# A nanobody against a Bifidobacterium HTH psq-type domain-containing protein

The surface this nanobody covers on its target, an HTH psq-type domain-containing protein from Bifidobacterium, consists of two helical stretches and a short loop. One stretch mixes polar and charged side chains with a neighbouring leucine and isoleucine. The other is rich in charged residues, and the acidic loop leads into it.

Target sequence: MTIDKKVDCIKLAKAVVRQTRNDVLISKTQMTDIAVRCNRNRTTVSRALDTEDMTLSMWFASVSESEIDPLQLINEKIQEQSALADA

Starting nanobody: EVQLLESGGGEVQPGGSLRLSCAASGFISSTSYMSWYRQAPGKQREWVSTIYSSGKTEYAESVKGRFTISRDNAKNTLYLQMSSLRAEDTAVYYCATVGVIEDYGGPYVKEYWGQGTLVTVKP

The helical parts of the site lie within target residues Arg18 to Ile26 and Gln72 to Glu80, and the loop spans Glu67 to Asp69. Numbering is sequential along each chain and follows no antibody scheme.

All structures and binding outcomes here are predicted, and none is measured. Each variant is built on and compared with the reference, the best design so far. The first reference is the starting nanobody, which cannot be placed on the target with confidence.

## Phe27→Lys

Lysine replaces Phe27 in CDR1, the first binding loop, where no contacts can yet be assigned. The variant comes out about level in the prediction, and phenylalanine stays. Lys27 forms a salt bridge with target Glu80, but the charge pair brings no evident advantage.

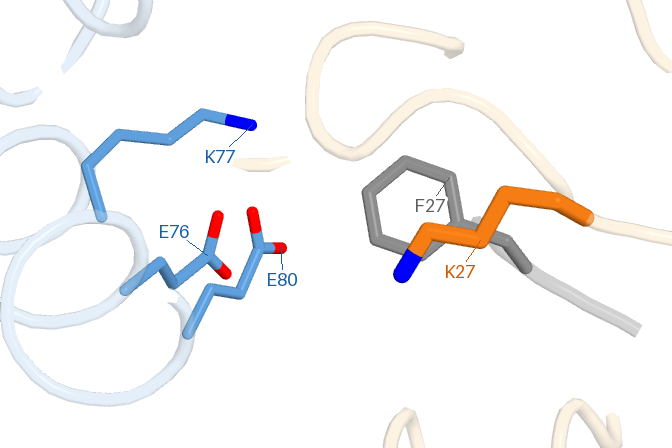
Phe27→Lys beside target Glu76, Lys77 and Glu80, with the old side chain gray, the new one orange and the target's residues blue. In every panel, a dashed line is a polar contact in that particular model; the discussion ignores those that don't recur across predictions.

## Val98→Ser

Val98 in CDR3, likewise without assignable contacts, becomes serine. This variant comes out ahead in the prediction and becomes the reference. Ser98 rests against target Ile26. The smaller, unbranched side chain may let CDR3 settle around that isoleucine, although there is no reliable earlier pose for comparison.

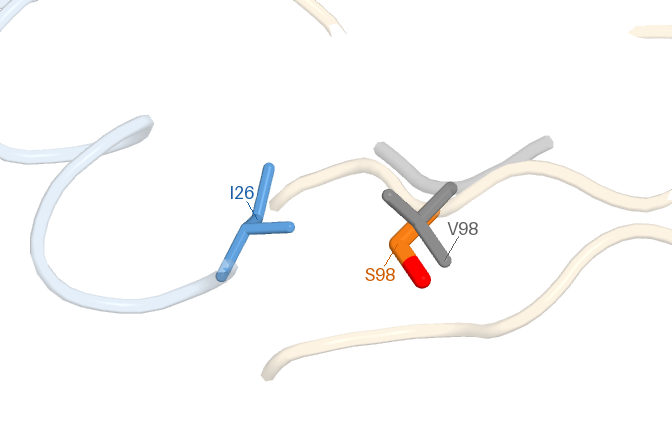
Val98→Ser with target Ile26.

## Phe27→Tyr

Tyrosine adds a hydroxyl to Phe27, which in the reference only grazes target Gln19, Glu76, Lys77 and Glu80. The prediction scarcely separates the two designs, so the reference is unchanged. Tyr27 hydrogen-bonds to Glu76, Lys77 and Glu80. Such bonds may do little more than replace those the charged groups make with water.

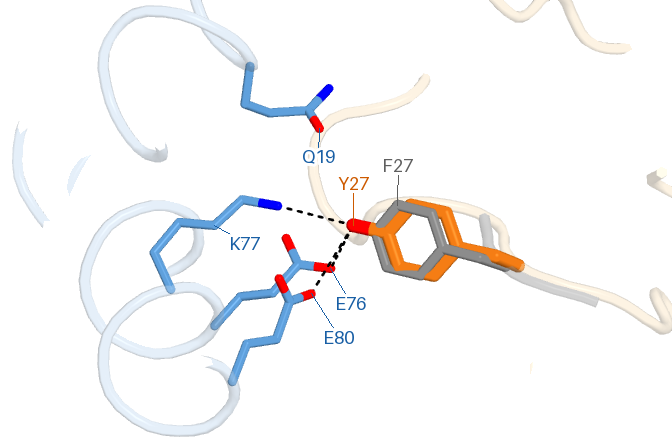
Phe27→Tyr among target Gln19, Glu76, Lys77 and Glu80.

## Pro107→Glu

Pro107 of CDR3, lying against target Arg21 and Leu25, is exchanged for glutamate. The variant falls far behind in the prediction and is dropped. No dependable pose remains. A carboxylate could in principle pair with arginine, but proline's nonpolar ring and its restraint on the backbone probably matter more.

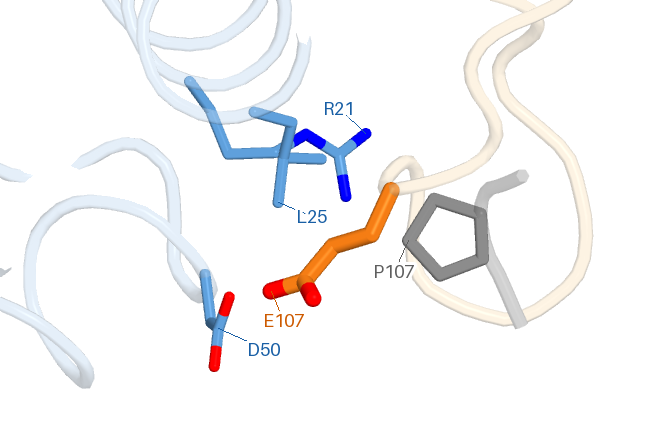
Pro107→Glu, overlaid on the reference pose, with target Arg21, Leu25 and Asp50.

## Val100→Thr

Threonine takes the place of Val100, a CDR3 residue in contact with target Asn22 and Ile26. The prediction puts this variant far behind, and valine is retained. The nanobody's placement becomes uncertain. Since the two side chains have nearly the same shape, the likely cost is polarity: a hydroxyl replaces a methyl group beside a hydrophobic surface.

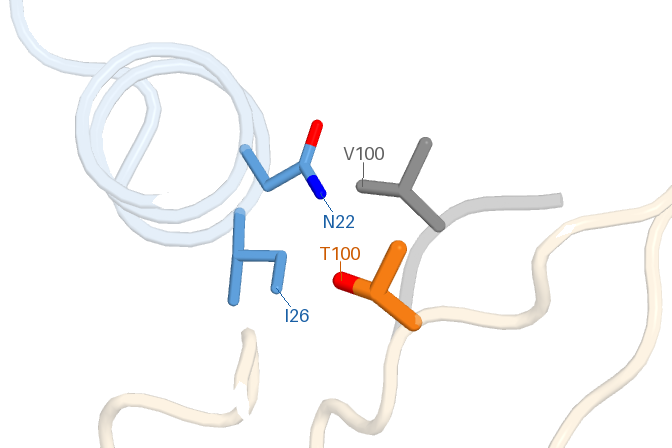
Val100→Thr, superposed on the reference pose, with target Asn22 and Ile26.

## Val109→Trp

Val109 in CDR3 sits against target Leu25 and Ile26, and is changed to tryptophan. The result lands far behind in the prediction and is not kept. It has no convincing position on the target. The indole is probably too large for the space valine fills, however well its hydrophobicity suits the neighbours.

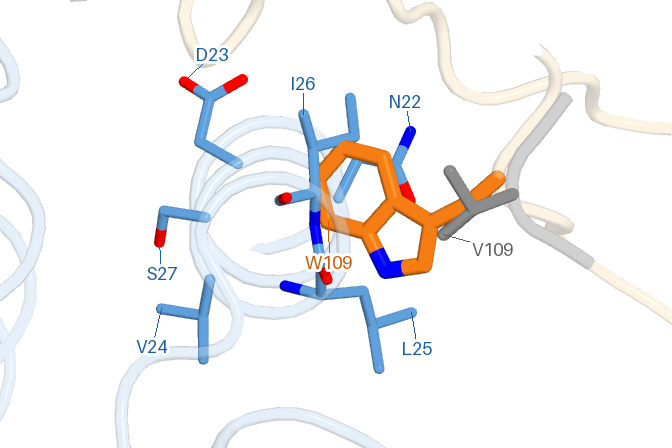
Val109→Trp, laid onto the reference pose, with target residues Asn22 to Ser27.

## Ser29→Leu

Leucine replaces Ser29 of CDR1, which hydrogen-bonds to target Glu76. In the prediction the variant comes out behind, so serine stays. Leu29 finds no lasting partner, and nanobody Thr31 loses both its hydrogen bond to target Asp23 and its contacts with Ile68 and Leu73. The small polar residue may help hold this part of CDR1 in place.

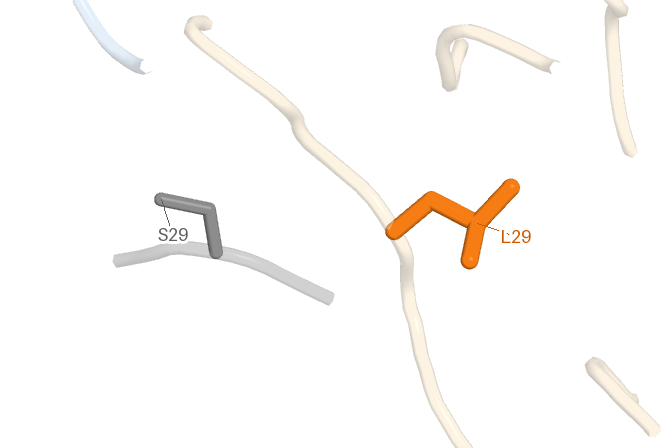
Ser29→Leu, with the reference nanobody laid onto the new pose and no target residue near enough to draw.

## Ser54→Gly

Ser54 in CDR2 leans on target Glu67 and hydrogen-bonds to it, in part backbone to backbone. With glycine here, the variant moves ahead in the prediction and takes over as the reference.

The Gly54 backbone bonds to target Gln72, while nanobody Ser53 gains contact with Ile68 and a hydrogen bond to Gln72. In exchange, nanobody Tyr52 and Ser53 give up their links to Glu67, and nanobody Asn73 loses its bond to Gln72. Glycine's flexibility plausibly lets CDR2 find a more comfortable seat.

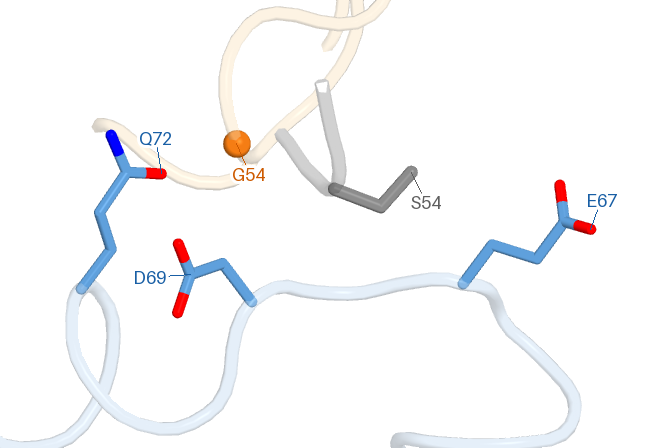
Ser54→Gly near target Glu67, Asp69 and Gln72.

## Tyr33→Pro

Tyr33, a CDR1 residue resting on target Ile26, becomes proline. The prediction places the variant ahead, and the reference now carries Ser98, Gly54 and Pro33. Proline only brushes Ile26, but nanobody Ser29 gains a hydrogen bond to target Gln19. The benefit may come from shaping CDR1, outweighing the reduced direct contact.

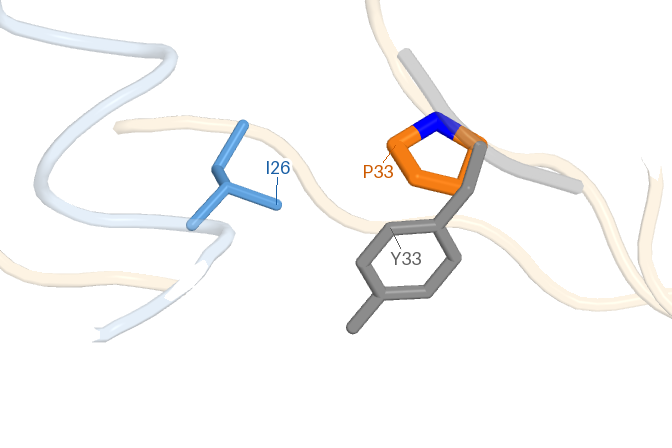
Tyr33→Pro beside target Ile26.

## Val109→Tyr

Tyrosine is substituted for Val109, which touches target Leu25 and Ile26. This variant comes out far behind in the prediction, leaving valine in place. Tyr109 keeps the contact with Ile26 but loses Leu25. As with tryptophan, a large flat ring seems a poor match for a surface that accommodates a compact, branched side chain.

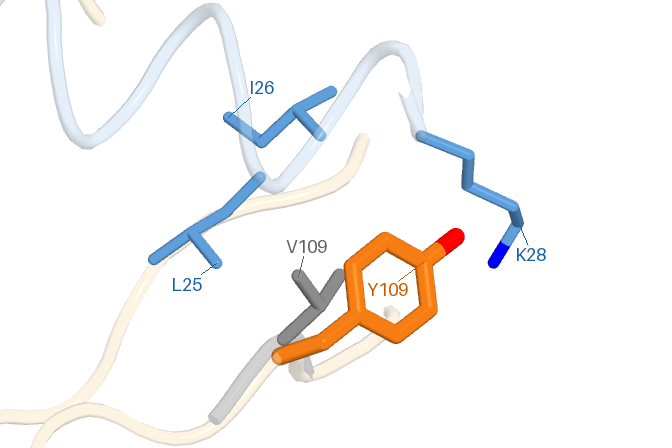
Val109→Tyr with target Leu25, Ile26 and Lys28.

## Ser30→Arg

Ser30 of CDR1 touches target Gln72 and hydrogen-bonds to Glu76 through both backbone and side chain. Replacing it with arginine leaves the variant behind in the prediction, and the reference stands.

Arg30 keeps the Gln72 contact and the backbone bond, but loses the side-chain bond and forms no salt bridge. Nanobody Thr31, Pro33 and Tyr52 gain packing contacts, whereas hydrogen bonds disappear from Ser29 to target Gln19 and from Ser53 and Gly54 to target Gln72. The long side chain appears to disturb a polar network shared by CDR1 and CDR2.

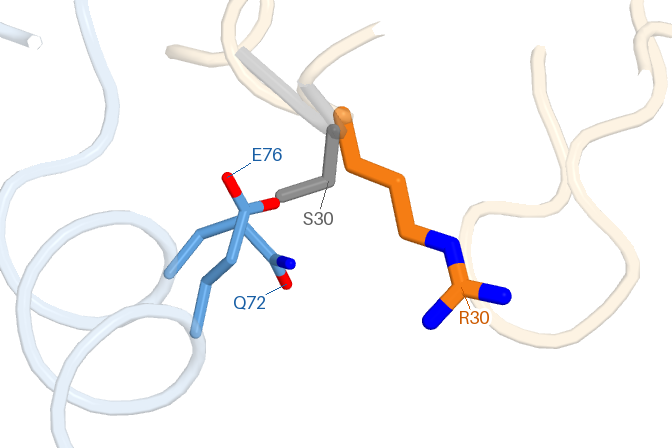
Ser30→Arg with target Gln72 and Glu76.

## Ser30→Trp

The same serine, with its contacts to target Gln72 and Glu76, becomes tryptophan. This variant also trails in the prediction and is set aside. The Trp30 backbone bonds to Gln72 and Glu76, but the hydroxyl's bond is gone. The same packing gains appear as with arginine, and nanobody Ser53 and Gly54 again lose their bonds to Gln72. Similar effects from such different side chains suggest that serine's small size and hydroxyl are what count.

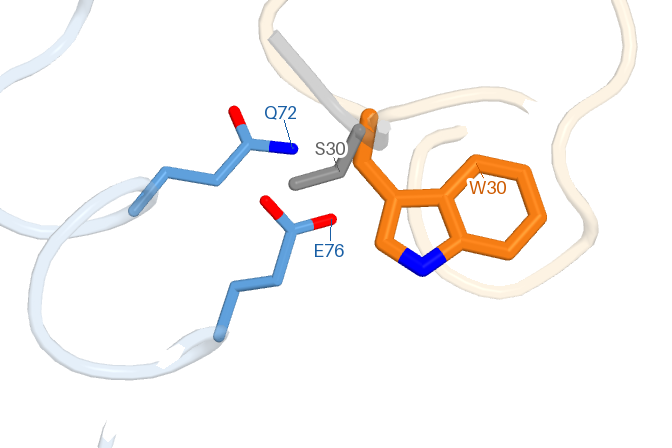
Ser30→Trp with target Gln72 and Glu76.

## Phe27→Ile and Lys56→Asp

Isoleucine replaces Phe27, which skims target Gln19, Glu76, Lys77 and Glu80, and aspartate replaces Lys56 of CDR2, which just reaches target Glu67. Together they come out far behind in the prediction, and neither is kept. Neither new residue holds a stable contact. Losing the aromatic ring or adding negative charge near the acidic loop could be responsible, but the effects cannot be separated.

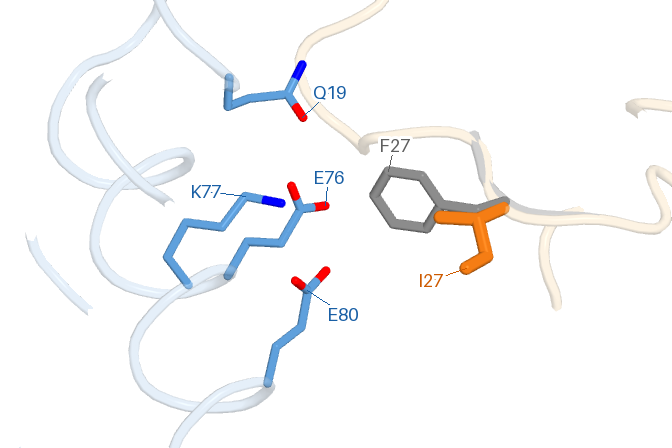
Phe27→Ile among target Gln19, Glu76, Lys77 and Glu80.

## Phe27→Tyr and Ser32→Thr

Tyrosine replaces Phe27, with its same light contacts, and threonine replaces Ser32 of CDR1, which grazes target Gln19, Asp23 and Ile26. The pair comes out ahead in the prediction, and both enter the reference.

Tyr27 hydrogen-bonds to target Glu76, Lys77 and Glu80 and lies against Glu80. Thr32 touches the target as lightly as serine does, and nanobody Ser29 loses its bond to Gln19. Tyrosine alone is about neutral on an earlier reference, so the gain could reflect threonine, the combination or the changed background.

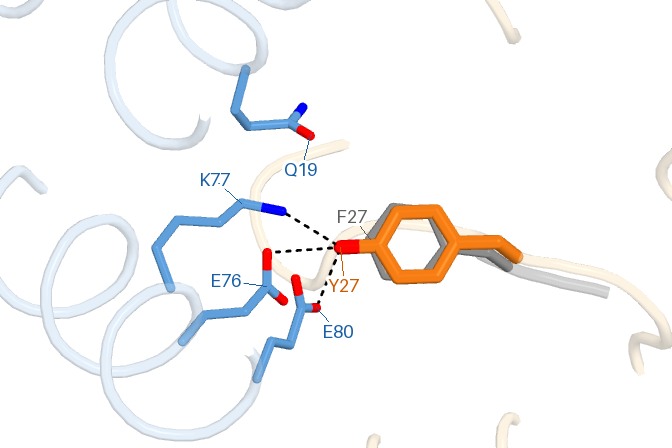
Phe27→Tyr with target Gln19, Glu76, Lys77 and Glu80.

## Ser53→Tyr

Ser53 in CDR2 contacts target Ile68 and hydrogen-bonds to Gln72 and the backbone of Asp69. A tyrosine here puts the variant far behind in the prediction, so serine remains. Tyr53 lies across Ile68, Asp69 and Gln72 and still bonds to the Asp69 backbone. However, the hydrogen bond to Gln72 is lost, as is nanobody Ser30's contact with that residue. The ring may crowd the place where CDR1 and CDR2 meet the target.

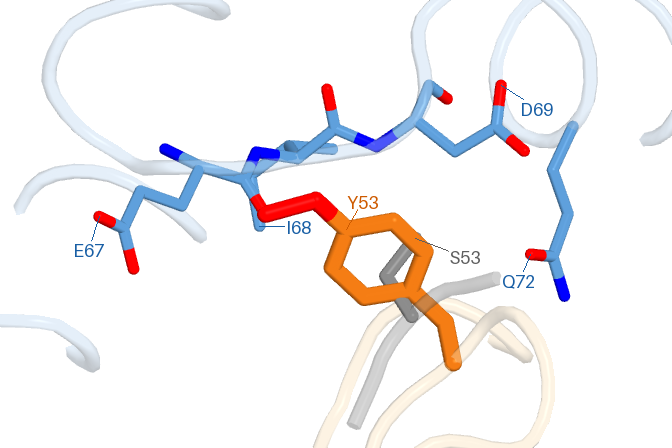
Ser53→Tyr beside target Glu67, Ile68, Asp69 and Gln72.

## Thr32→Lys and Glu102→Gln

Thr32, in glancing contact with target Gln19, Asp23 and Ile26, becomes lysine, while Glu102 of CDR3, salt-bridged to target Arg21, becomes glutamine. The prediction ranks the variant far behind, and both substitutions are discarded.

Lys32 rests on Ile26, and Gln102 holds Arg21 by a hydrogen bond only. Nanobody Ser29 loses its packing with target Gln19, and Thr31 its hydrogen bond to that residue. The missing charge pair and a disturbed CDR1 are both plausible causes, and this variant isolates neither.

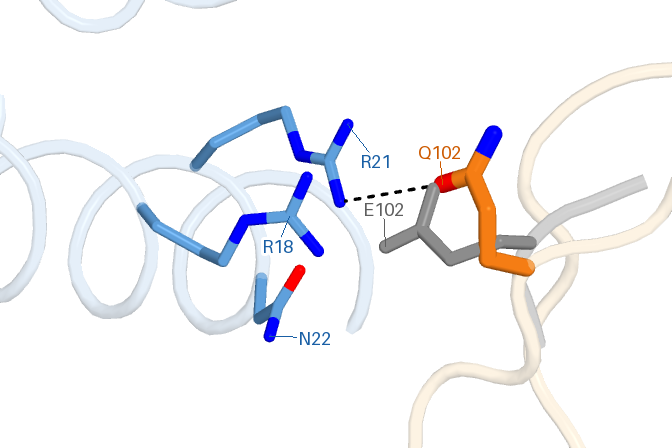
Glu102→Gln with target Arg18, Arg21 and Asn22.

## Val109→Trp

Tryptophan replaces Val109 in the current reference, where valine still meets target Leu25 and Ile26. Once more the variant comes out far behind in the prediction and is dropped. It cannot be placed reliably, which suggests that the changes in CDR1 and CDR2 do not compensate for bulk here.

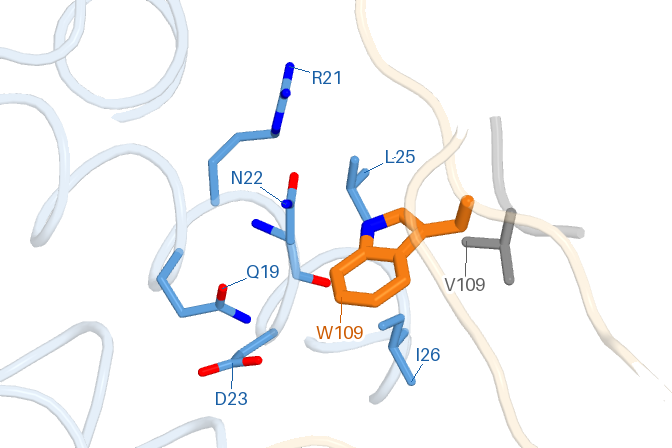
Val109→Trp, overlaid on the reference pose, with target residues including Asn22, Leu25 and Ile26.

## Pro33→Tyr

Pro33, in faint contact with target Ile26, is changed back to tyrosine. The reversal falls behind in the prediction, so proline is retained. Tyr33 lies against Ile26, while nanobody Thr31 gains contact with target Gln72 and loses its hydrogen bond to Gln19. In both comparisons at this position, proline goes with a CDR1 bond to Gln19 that the tyrosine design lacks, supporting an effect on loop shape.

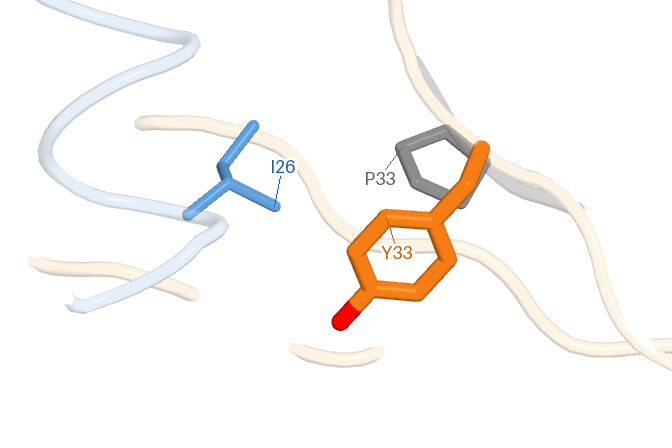
Pro33→Tyr beside target Ile26.

## Ser29→Lys

Lysine replaces Ser29, which touches target Gln19 and hydrogen-bonds to Glu76. The variant is far behind in the prediction and is not adopted. Lys29 keeps the Gln19 contact and forms a salt bridge with target Glu80, but loses the Glu76 bond and approaches the like charge of target Lys77. Nanobody Tyr27 and Thr31 lose their bonds to Lys77 and Gln19, respectively. As with leucine, a larger residue seems to unsettle CDR1, here perhaps with added repulsion.

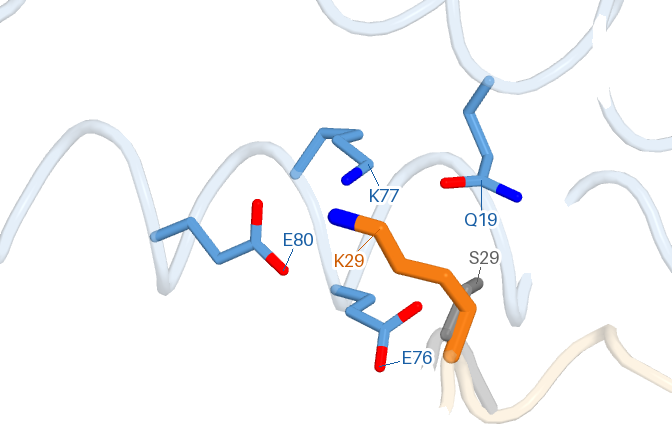
Ser29→Lys among target Gln19, Glu76, Lys77 and Glu80.

## The resulting design

The best design of the series carries Phe27→Tyr, Ser32→Thr, Tyr33→Pro, Ser54→Gly and Val98→Ser. It comes out far ahead of the start in the prediction, and its interface is modelled with confidence.

Final nanobody: EVQLLESGGGEVQPGGSLRLSCAASGYISSTTPMSWYRQAPGKQREWVSTIYSGGKTEYAESVKGRFTISRDNAKNTLYLQMSSLRAEDTAVYYCATSGVIEDYGGPYVKEYWGQGTLVTVKP

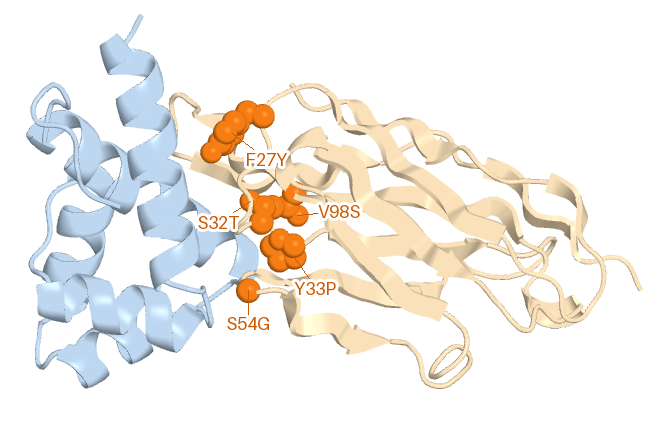
The whole final complex, with the target pale blue, the nanobody pale orange and the side chains that differ from the start as orange spheres.

## What this target wants from a binder

Around target Leu25 and Ile26, the predictions favor compact nonpolar side chains in CDR3: Val100, Pro107 and Val109, with a small serine at position 98. Nanobody Glu102 adds a salt bridge to target Arg21, although its separate contribution is untested.

Along target Gln72 and Glu76 and the adjoining loop, they favor small residues that hydrogen-bond at close range: the nanobody's Ser29, Ser30, Ser53 and, through its backbone, Gly54. Nanobody Thr31, never varied, spans both helical stretches, bonding to Gln19 and Asp23 while touching Ile68 and Leu73. Elsewhere in CDR1, proline is preferred to tyrosine at position 33, and Tyr27 and Thr32 are favored as a pair.

The predictions argue against large aromatic rings at nanobody positions 53 and 109, bulky side chains at 29 and 30, a hydroxyl at 100 and an acid at 107. An added salt bridge or a broader contact does not by itself improve predicted binding. The favored designs preserve both the close nonpolar fit of CDR3 and the hydrogen-bond network of CDR1 and CDR2.